Scientist: The target is the sulfurtransferase TusC from Gammaproteobacteria: MNKPKTKKLLFLFRHAPYGSALAKEGIDAVLAASAYDQDLSVLFMDDGVFQLLKHQKPDDIEEKNIINILSAFTLYDIQSLFVCQESLAERGLRNTDIAIGINIVAHNTVSQLLSQQDHILSF

The starting binder is a nanobody: QVQLQESGGGLVQAGGSLRLSCAASGNIFSIDTMGWYRQAPGKEREFVAGISRRRTHYADSVKGRFTISRDNAKNTVYLQMNSLKPEDTAVYYCAAFDRELYYLYWGQGTQVTVSS

Backbone model:
């Protein structure tokens, strides 16, 4: 009997932030899952791309939060971070409008990512 | 507030070793994970090693040469750097993540210079 040692998990963010912050429940779930030996991916698509926006004022608490969270993901060994290119384009957003350090991927890559996962958790 | 104080940097010949230390103090109750980053001149800051509870992980460029460890009694994280190469020359920064505040604390950095 062969047991898989690593599961592929994808955390899917499809909704705009309520109020001013990233979806804390989703972020907490990602960080909690990082404590286990799993293959984690994070994908922002649809209105979820709005969670990645940076603000023009550098000391805005929302911009500091997303930059800190993305930096912390590498500290937790979470490196597979993706955003849907078509979702950005449909909303008039450019690469310069979102936080850096995230892979912008086309729809066919998004479809491939989703099809490869053992579990998808949506937020 | 959390304060991070690095020490142990310096000049070392290629093939040599150094041990970096990072002592954490202040309101450390929510600190979940700590680690090390580095920044060479003209390059972006890059991840080196991280440690949570009892799990460790490393950038590919340092696997097998660097070891991260933690002394919970002293709230101190160490980076043992062996078989050093000139490309390891950088300012090394300690980082600590507060999971309740969603805030990443940084130390001031310590210079590591590896000569040929």
């Amino acid at each position: 009997m062969n047991k898989p040692k690593t599961k592929k998990l994808l955390f899917l963010f499809r909704h705009a932030p309520y109020g001013s912050a990233l979806a804390k429940e989703g972020i907490d779930a990602v960080l909690a899952a990082s404590a286990y030996d799993q293959d984690l991916s994070v994908l922002f698509m649809d209105d979820g791309v709005f969670q990645l926006l940076k603000h023009q004022k550098p000391d805005d608490i929302e911009e500091k939060n997303i930059i800190n969270i993305l930096s912390a993901f590498t500290l937790y060994d979470i490196q597979s971070l993706f955003v849907c290119q078509e979702s950005l384009a449909e909303r008039g957003l450019r690469n310069t409008d979102i936080a850096i350090g995230i892979n912008i991927v086309a729809h066919n890559t998004v479809s491939q990512l989703l099809s490869q996962q053992d579990h998808i958790l949506s937020f | 507030q959390v304060q991070l104080q690095e020490s142990g940097g310096g000049l070392v010949q290629a093939g040599g070793s150094l041990r970096l230390s990072c002592a954490a103090s202040g309101n450390i109750f929510s600190i979940d994970t700590m680690g090390w980053y580095r920044q060479a001149p003209g390059k972006e800051r890059e991840f080196v090693a991280g440690i949570s509870r009892r799990r460790t992980h490393y950038a590919d460029s340092v696997k097998g040469r660097f070891t991260i460890s933690r002394d919970n009694a002293k709230n101190t994280v160490y980076l043992q750097m062996n078989s050093l190469k000139p490309e390891d020359t950088a300012v090394y920064y300690c980082a600590a993540f507060d999971r309740e505040l969603y805030y990443l604390y940084w130390g001031q950095g310590t210079q590591v210079t590896v000569s040929s």

Where do they meet?

Colleague: On a mostly helical face of the target, spanning Lys24 to Ala35 and Asn68 to Asp77. The nanobody uses all three CDR loops and some framework, numbered here straight along its chain. Every structure and outcome we discuss is a computed prediction, untested by experiment.

Scientist: What happens with glutamine in place of Tyr102 and methionine in place of Leu104, both in the binder's CDR3?

Colleague: That gives a predicted gain and becomes the baseline. Gln102 keeps tyrosine's hydrogen bond to the target's Lys24 backbone, gives up Asp28 and Ile69, and reaches Lys64. Met104 extends leucine's packing on the target's Asn68 and Ser71 to Ala72 and Leu75. Its flexible chain may fit the helix better, though the mutations share the credit.

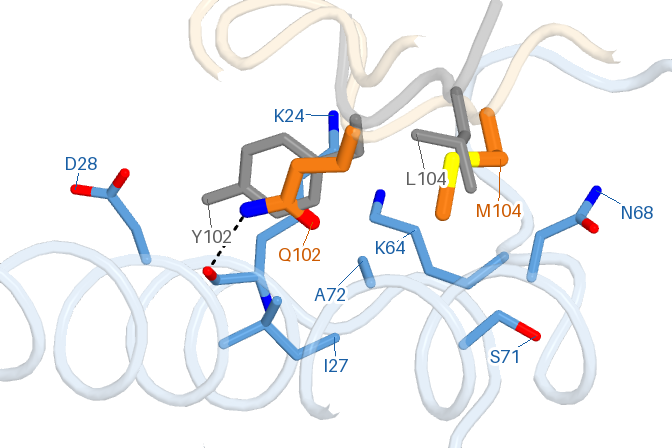
Binder mutations Tyr102 to glutamine and Leu104 to methionine near target Lys24, Lys64 and Ala72, with old side chains gray, new ones orange and target residues blue. Throughout, dashed lines are the polar contacts of just the one model drawn; the text follows the consensus of the predictions, so the two can differ.

Scientist: And lysine in place of Arg99, with isoleucine in place of Met104, again in CDR3?

Colleague: A predicted loss, so the baseline stays. Arg99 forms a salt bridge with the target's Asp28 and lies against Leu31, whereas lysine only grazes Tyr76. Ile104 lets go of the target's Ala72 and Leu75. Both replacements are shorter, so reach may matter more than keeping charge or hydrophobicity.

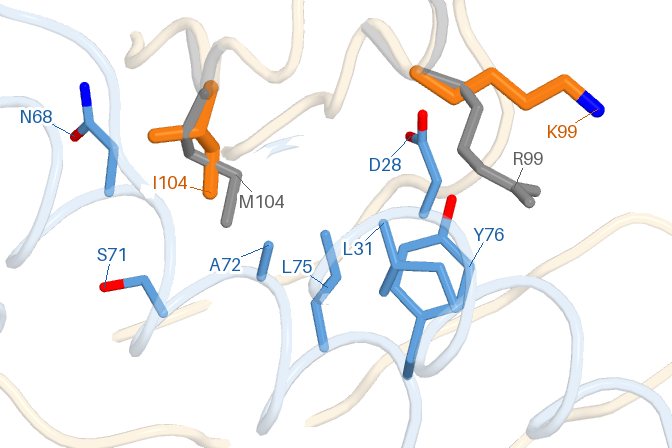
Binder Arg99 to lysine and Met104 to isoleucine, with target Asp28, Leu31, Ala72 and Leu75.

Scientist: How about histidine in place of Asp32 in CDR1, and tryptophan in place of Arg54 in CDR2?

Colleague: The prediction is essentially unchanged, and neither is kept. Asp32's hydrogen bond to the target's Tyr76 disappears, as does Arg54's to the Ala35 backbone, and neither new ring finds a lasting partner. Those bonds may contribute little here.

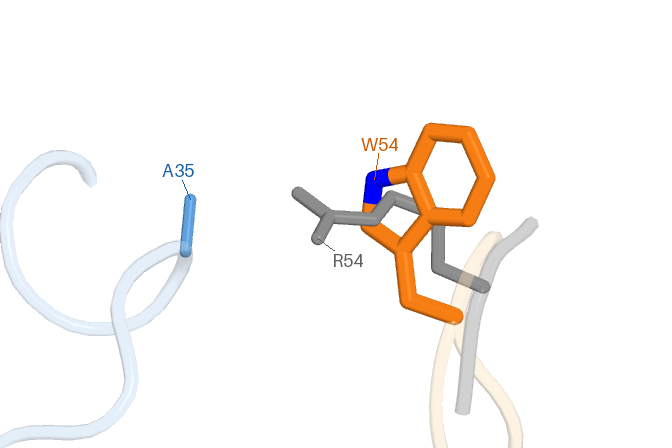
Binder Arg54 to tryptophan, with target Ala35.

Scientist: Suppose we put tyrosine in place of Arg54 and leucine in place of CDR3's Phe97?

Colleague: The pair brings a predicted loss. Tyr54 drops the bond to the target's Ala35, much as tryptophan does. Phe97 covers the target's Leu31, Ile69, Ala72 and Tyr76, while leucine reaches only the last two. Since losing Arg54 seems tolerable, I suspect the less filled hydrophobic patch.

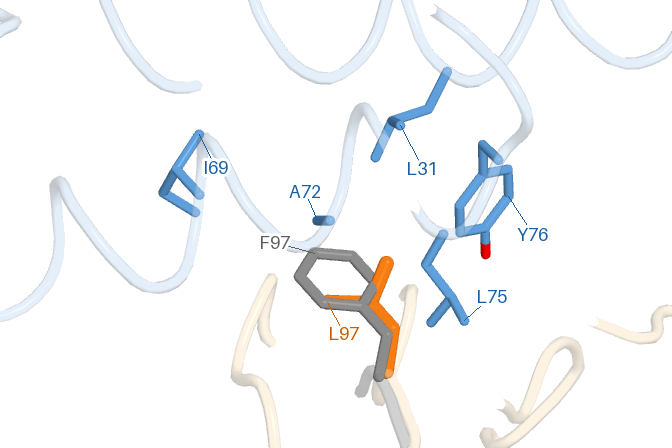
Binder Phe97 to leucine, with target Leu31, Ile69, Ala72 and Tyr76.

Scientist: What about tyrosine in place of Phe97, and aspartate in place of Gln102?

Colleague: This step is also a predicted loss. Tyr97 retains most of the packing but slips off the target's Ile69, and brings a hydroxyl to a greasy patch. Asp102 trades glutamine's contacts for a salt bridge with the target's Lys24, yet lands near Asp28. Repulsion there could outweigh the bridge.

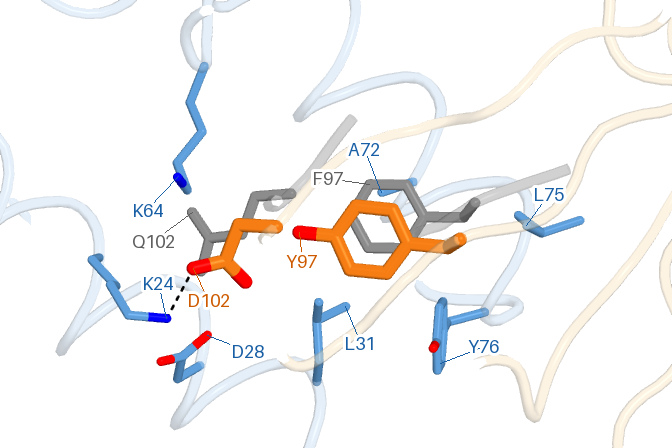
Binder Phe97 to tyrosine and Gln102 to aspartate, with target Lys24, Asp28, Leu31 and Tyr76.

Scientist: In CDR1, what comes of phenylalanine in place of Thr33 and valine in place of Gly35?

Colleague: A large predicted loss. In the baseline, Thr33 rests on the target's Leu75 and Tyr76, and Gly35 just brushes Leu75. With both enlarged, the nanobody cannot be placed reliably, so there are no new contacts to interpret. There is probably too little room.

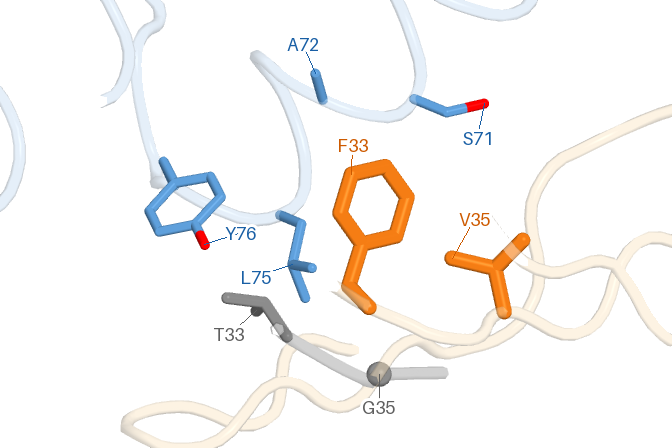
Binder Thr33 to phenylalanine and Gly35 to valine, with target Leu75 and Tyr76.

Scientist: And alanine in place of Thr33, with arginine in place of Ser52 in CDR2?

Colleague: Here we get a predicted gain, and both carry forward. Ala33 still sits against the target's Leu75 and Tyr76. Ser52 has no lasting contact, but arginine hydrogen-bonds to the side chain and backbone of the target's Ser34 and lies against Ala35 and Tyr76. The binder's Arg55 also takes over the Ala35 backbone bond from Arg54. Arginine's reach plausibly helps, perhaps with alanine making room.

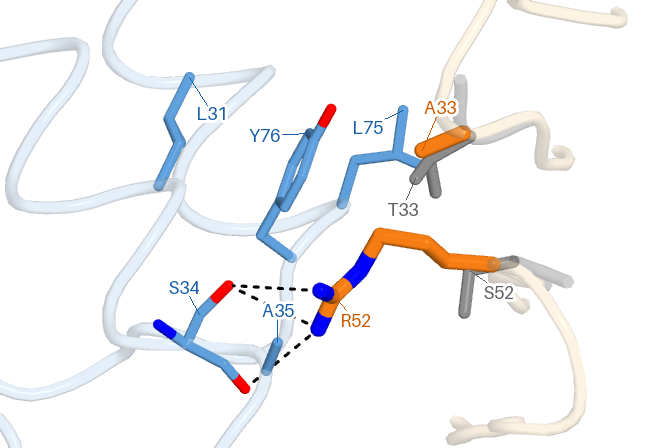
Binder Thr33 to alanine and Ser52 to arginine, with target Ser34, Ala35, Leu75 and Tyr76.

Scientist: What does glycine in place of Ala33 do, together with glutamate in place of Gln102?

Colleague: It ends in a predicted loss. Without a methyl group, Gly33 hardly meets the target's Leu75 and Tyr76. Glu102 exchanges glutamine's backbone bond and packing for salt bridges with the target's Lys24 and Lys64, but, like aspartate, sits near Asp28. Either thinner packing or repulsion could be responsible.

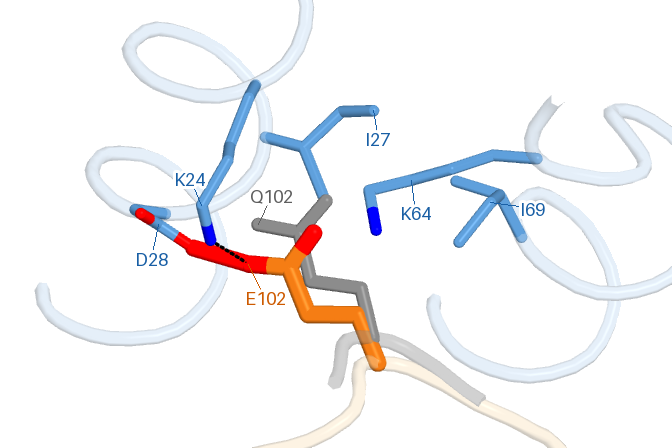
Binder Gln102 to glutamate, with target Lys24, Asp28 and Lys64.

Scientist: How does the binder fare with glutamate in place of Asp32 and glycine in place of CDR2's Arg53?

Colleague: A predicted gain makes this the new baseline. Glu32 hydrogen-bonds to and leans on the target's Tyr76 just as aspartate does, and neither residue at 53 engages the target steadily. Elsewhere, the binder's Tyr37 picks up packing on the target's Ser71, while Arg99 loses some on the target's Ala32. The contacts don't really explain the gain.

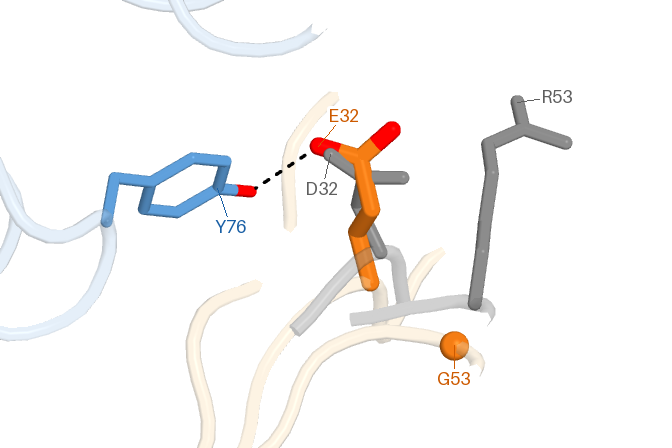
Binder Asp32 to glutamate and Arg53 to glycine, with target Tyr76.

Scientist: What follows from tyrosine in place of His57 in CDR2, and isoleucine in place of Arg99?

Colleague: A predicted loss follows. His57 hydrogen-bonds to the target's backbone at Thr74, Leu75 and Asp77 and nestles against Leu75, Tyr76 and Asp77. Tyrosine merely rests on Asp77, perhaps because it lacks histidine's well-placed ring nitrogens. Ile99 still touches the target's Leu31 but cannot replace arginine's bonds to Asp28.

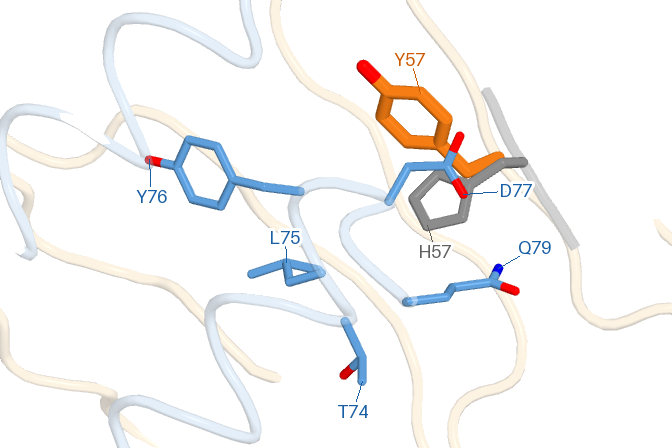
Binder His57 to tyrosine, with target Thr74, Leu75, Tyr76 and Asp77.

Scientist: Within CDR2, what about tyrosine in place of Gly50 and serine in place of Arg52?

Colleague: The predicted loss is large. Tyr50 presses on the target's Leu75, which glycine only skims, and Ser52 gives up arginine's hold on Ser34 and Tyr76. The binder's His57 also loses its backbone bonds to the target's Thr74 and Leu75. Earlier baselines manage with Ser52, so crowding by tyrosine probably adds to the cost.

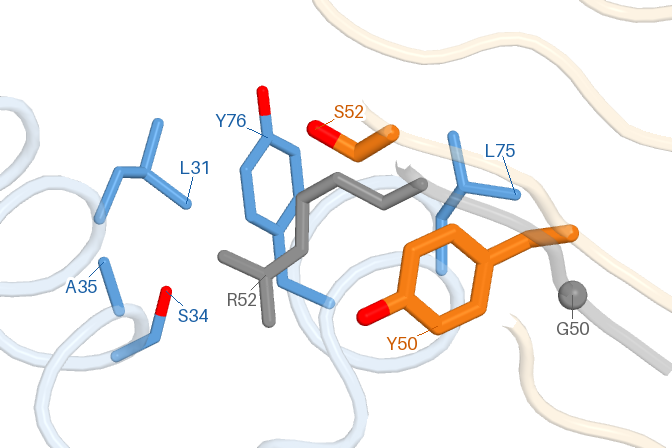
Binder Gly50 to tyrosine and Arg52 to serine, with target Ser34, Leu75 and Tyr76.

Scientist: Take glycine in place of Ala33 again, now with phenylalanine in place of Met104.

Colleague: That comes out as a predicted loss. Gly33 swaps alanine's packing for a hydrogen bond from its backbone to the target's Tyr76. Phe104 touches the same target residues as methionine, but the binder's Arg52 loses its bond to the target's Ser34, and some framework packing goes. The missing methyl or the rigid ring may shift the fit.

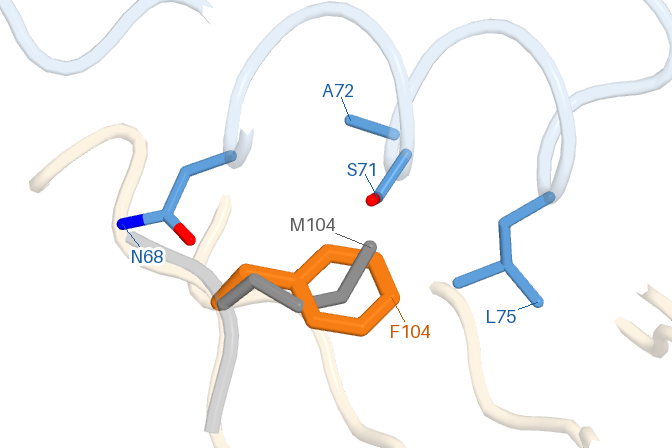
Binder Met104 to phenylalanine, with target Asn68, Ser71, Ala72 and Leu75.

Scientist: And lysine in place of His57, with isoleucine in place of Arg99?

Colleague: Again the result is a predicted loss. Lys57 forms a salt bridge with the target's Asp77 but abandons histidine's backbone bonds. Ile99 leaves the target's Asp28 and Leu31, and the binder's Arg52 comes off Ser34. The new charge pair apparently cannot repay all that.

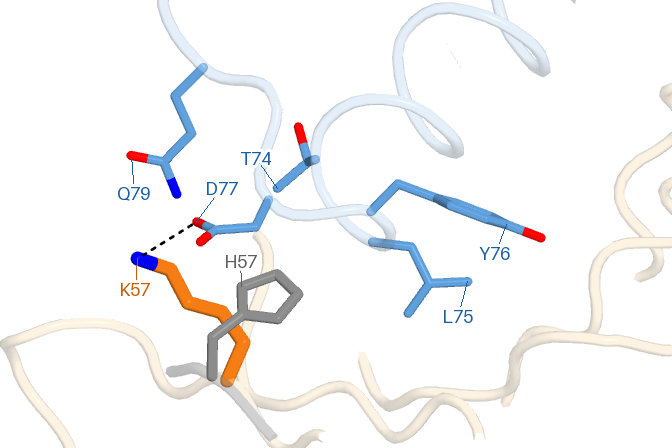
Binder His57 to lysine, with target Thr74, Leu75 and Asp77.

Scientist: What happens with glutamate in place of Ala33 and serine in place of Gln102?

Colleague: Together they cause a large predicted loss. Glu33 still meets the target's Leu75 and Tyr76, but probably buries a charge in a tight, nonpolar spot. Ser102 hydrogen-bonds to the target's Lys24 yet lacks glutamine's contacts with Ile27 and Lys64. The binder's Arg52 and His57 also lose some packing.

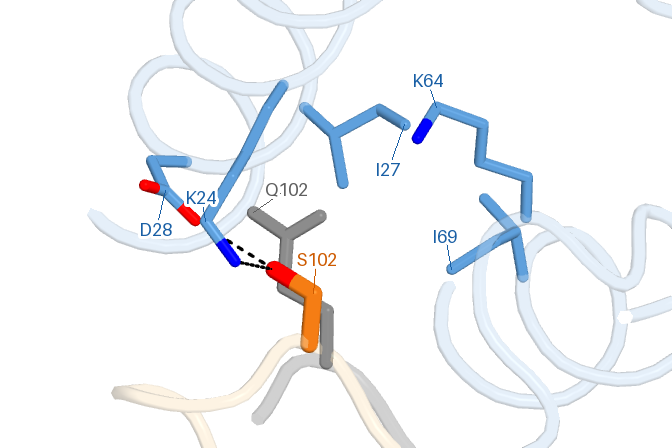
Binder Gln102 to serine, with target Lys24, Ile27 and Lys64.

Scientist: How about tyrosine in place of both Arg52 and His57?

Colleague: Those mutations yield a predicted loss. Tyr52 lies against the target's Ala35 and Tyr76, and Tyr57 against Tyr76 and Asp77. However, arginine's hydrogen bond to the target's Ser34 and histidine's backbone bonds are gone, suggesting that aromatic packing is a poor substitute here.

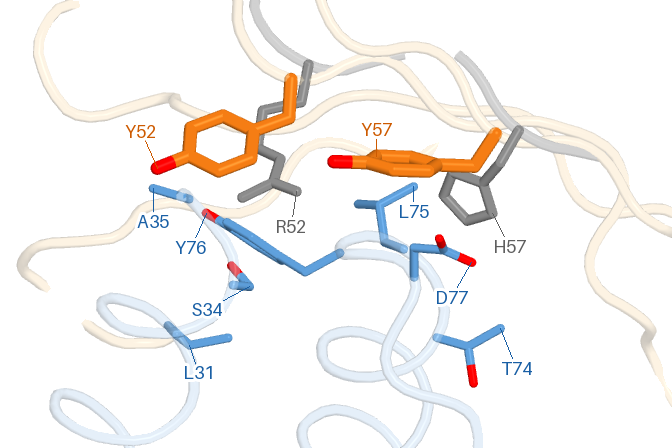
Binder Arg52 and His57 to tyrosine, with target Ser34, Ala35, Tyr76 and Asp77.

Scientist: And aspartate in place of Glu32, with tyrosine in place of Phe97?

Colleague: The baseline stays, as this is a predicted loss. Asp32 keeps its bond to the target's Tyr76, and Tyr97 still covers Leu31, Ala72 and Tyr76. Nearby, the binder's Arg99 loses the target's Leu31 and its Asp28 backbone bond. The hydroxyl may disturb that patch, but these nearly unchanged contacts don't separate the mutations.

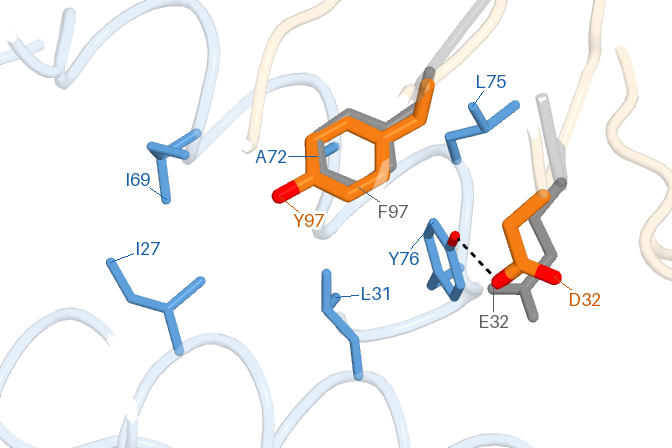
Binder Glu32 to aspartate and Phe97 to tyrosine, with target Leu31, Ala72 and Tyr76.

Scientist: Which design comes out best overall?

Colleague: The one carrying Glu32, Ala33, Arg52, Gly53, Gln102 and Met104, a large predicted gain over the start with a confidently modelled interface: QVQLQESGGGLVQAGGSLRLSCAASGNIFSIEAMGWYRQAPGKEREFVAGIRGRRTHYADSVKGRFTISRDNAKNTVYLQMNSLKPEDTAVYYCAAFDRELQYMYWGQGTQVTVSS

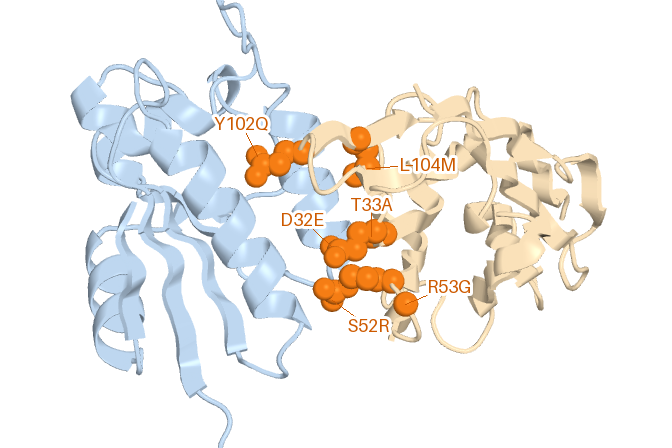
The whole final complex, with the target pale blue, the binder pale orange and side chains that differ from the start as orange spheres.

Scientist: So what does this target want from a binder?

Colleague: Mutations come in pairs, so individual preferences are inferences. The predictions favor close hydrophobic packing around the target's Leu31, Ala72, Leu75 and Tyr76. That comes from the binder's Phe97, a flexible Met104 and a small Ala33, supported by framework Tyr37 and Phe47.

Around that patch, they favor well-placed polar groups. The binder's His57 meets the target's backbone from Thr74 to Asp77, Arg52 reaches Ser34, Arg99 pairs with Asp28, and Glu32 bonds to Tyr76. A neutral Gln102 spans the target's Lys24, Ile27 and Lys64.

They disfavor bulk at binder positions 33, 35 and 50, glycine or an acid at 33, acids at 102, and leucine or tyrosine at 97. They also argue against trading backbone hydrogen bonds for a salt bridge or extra aromatic packing.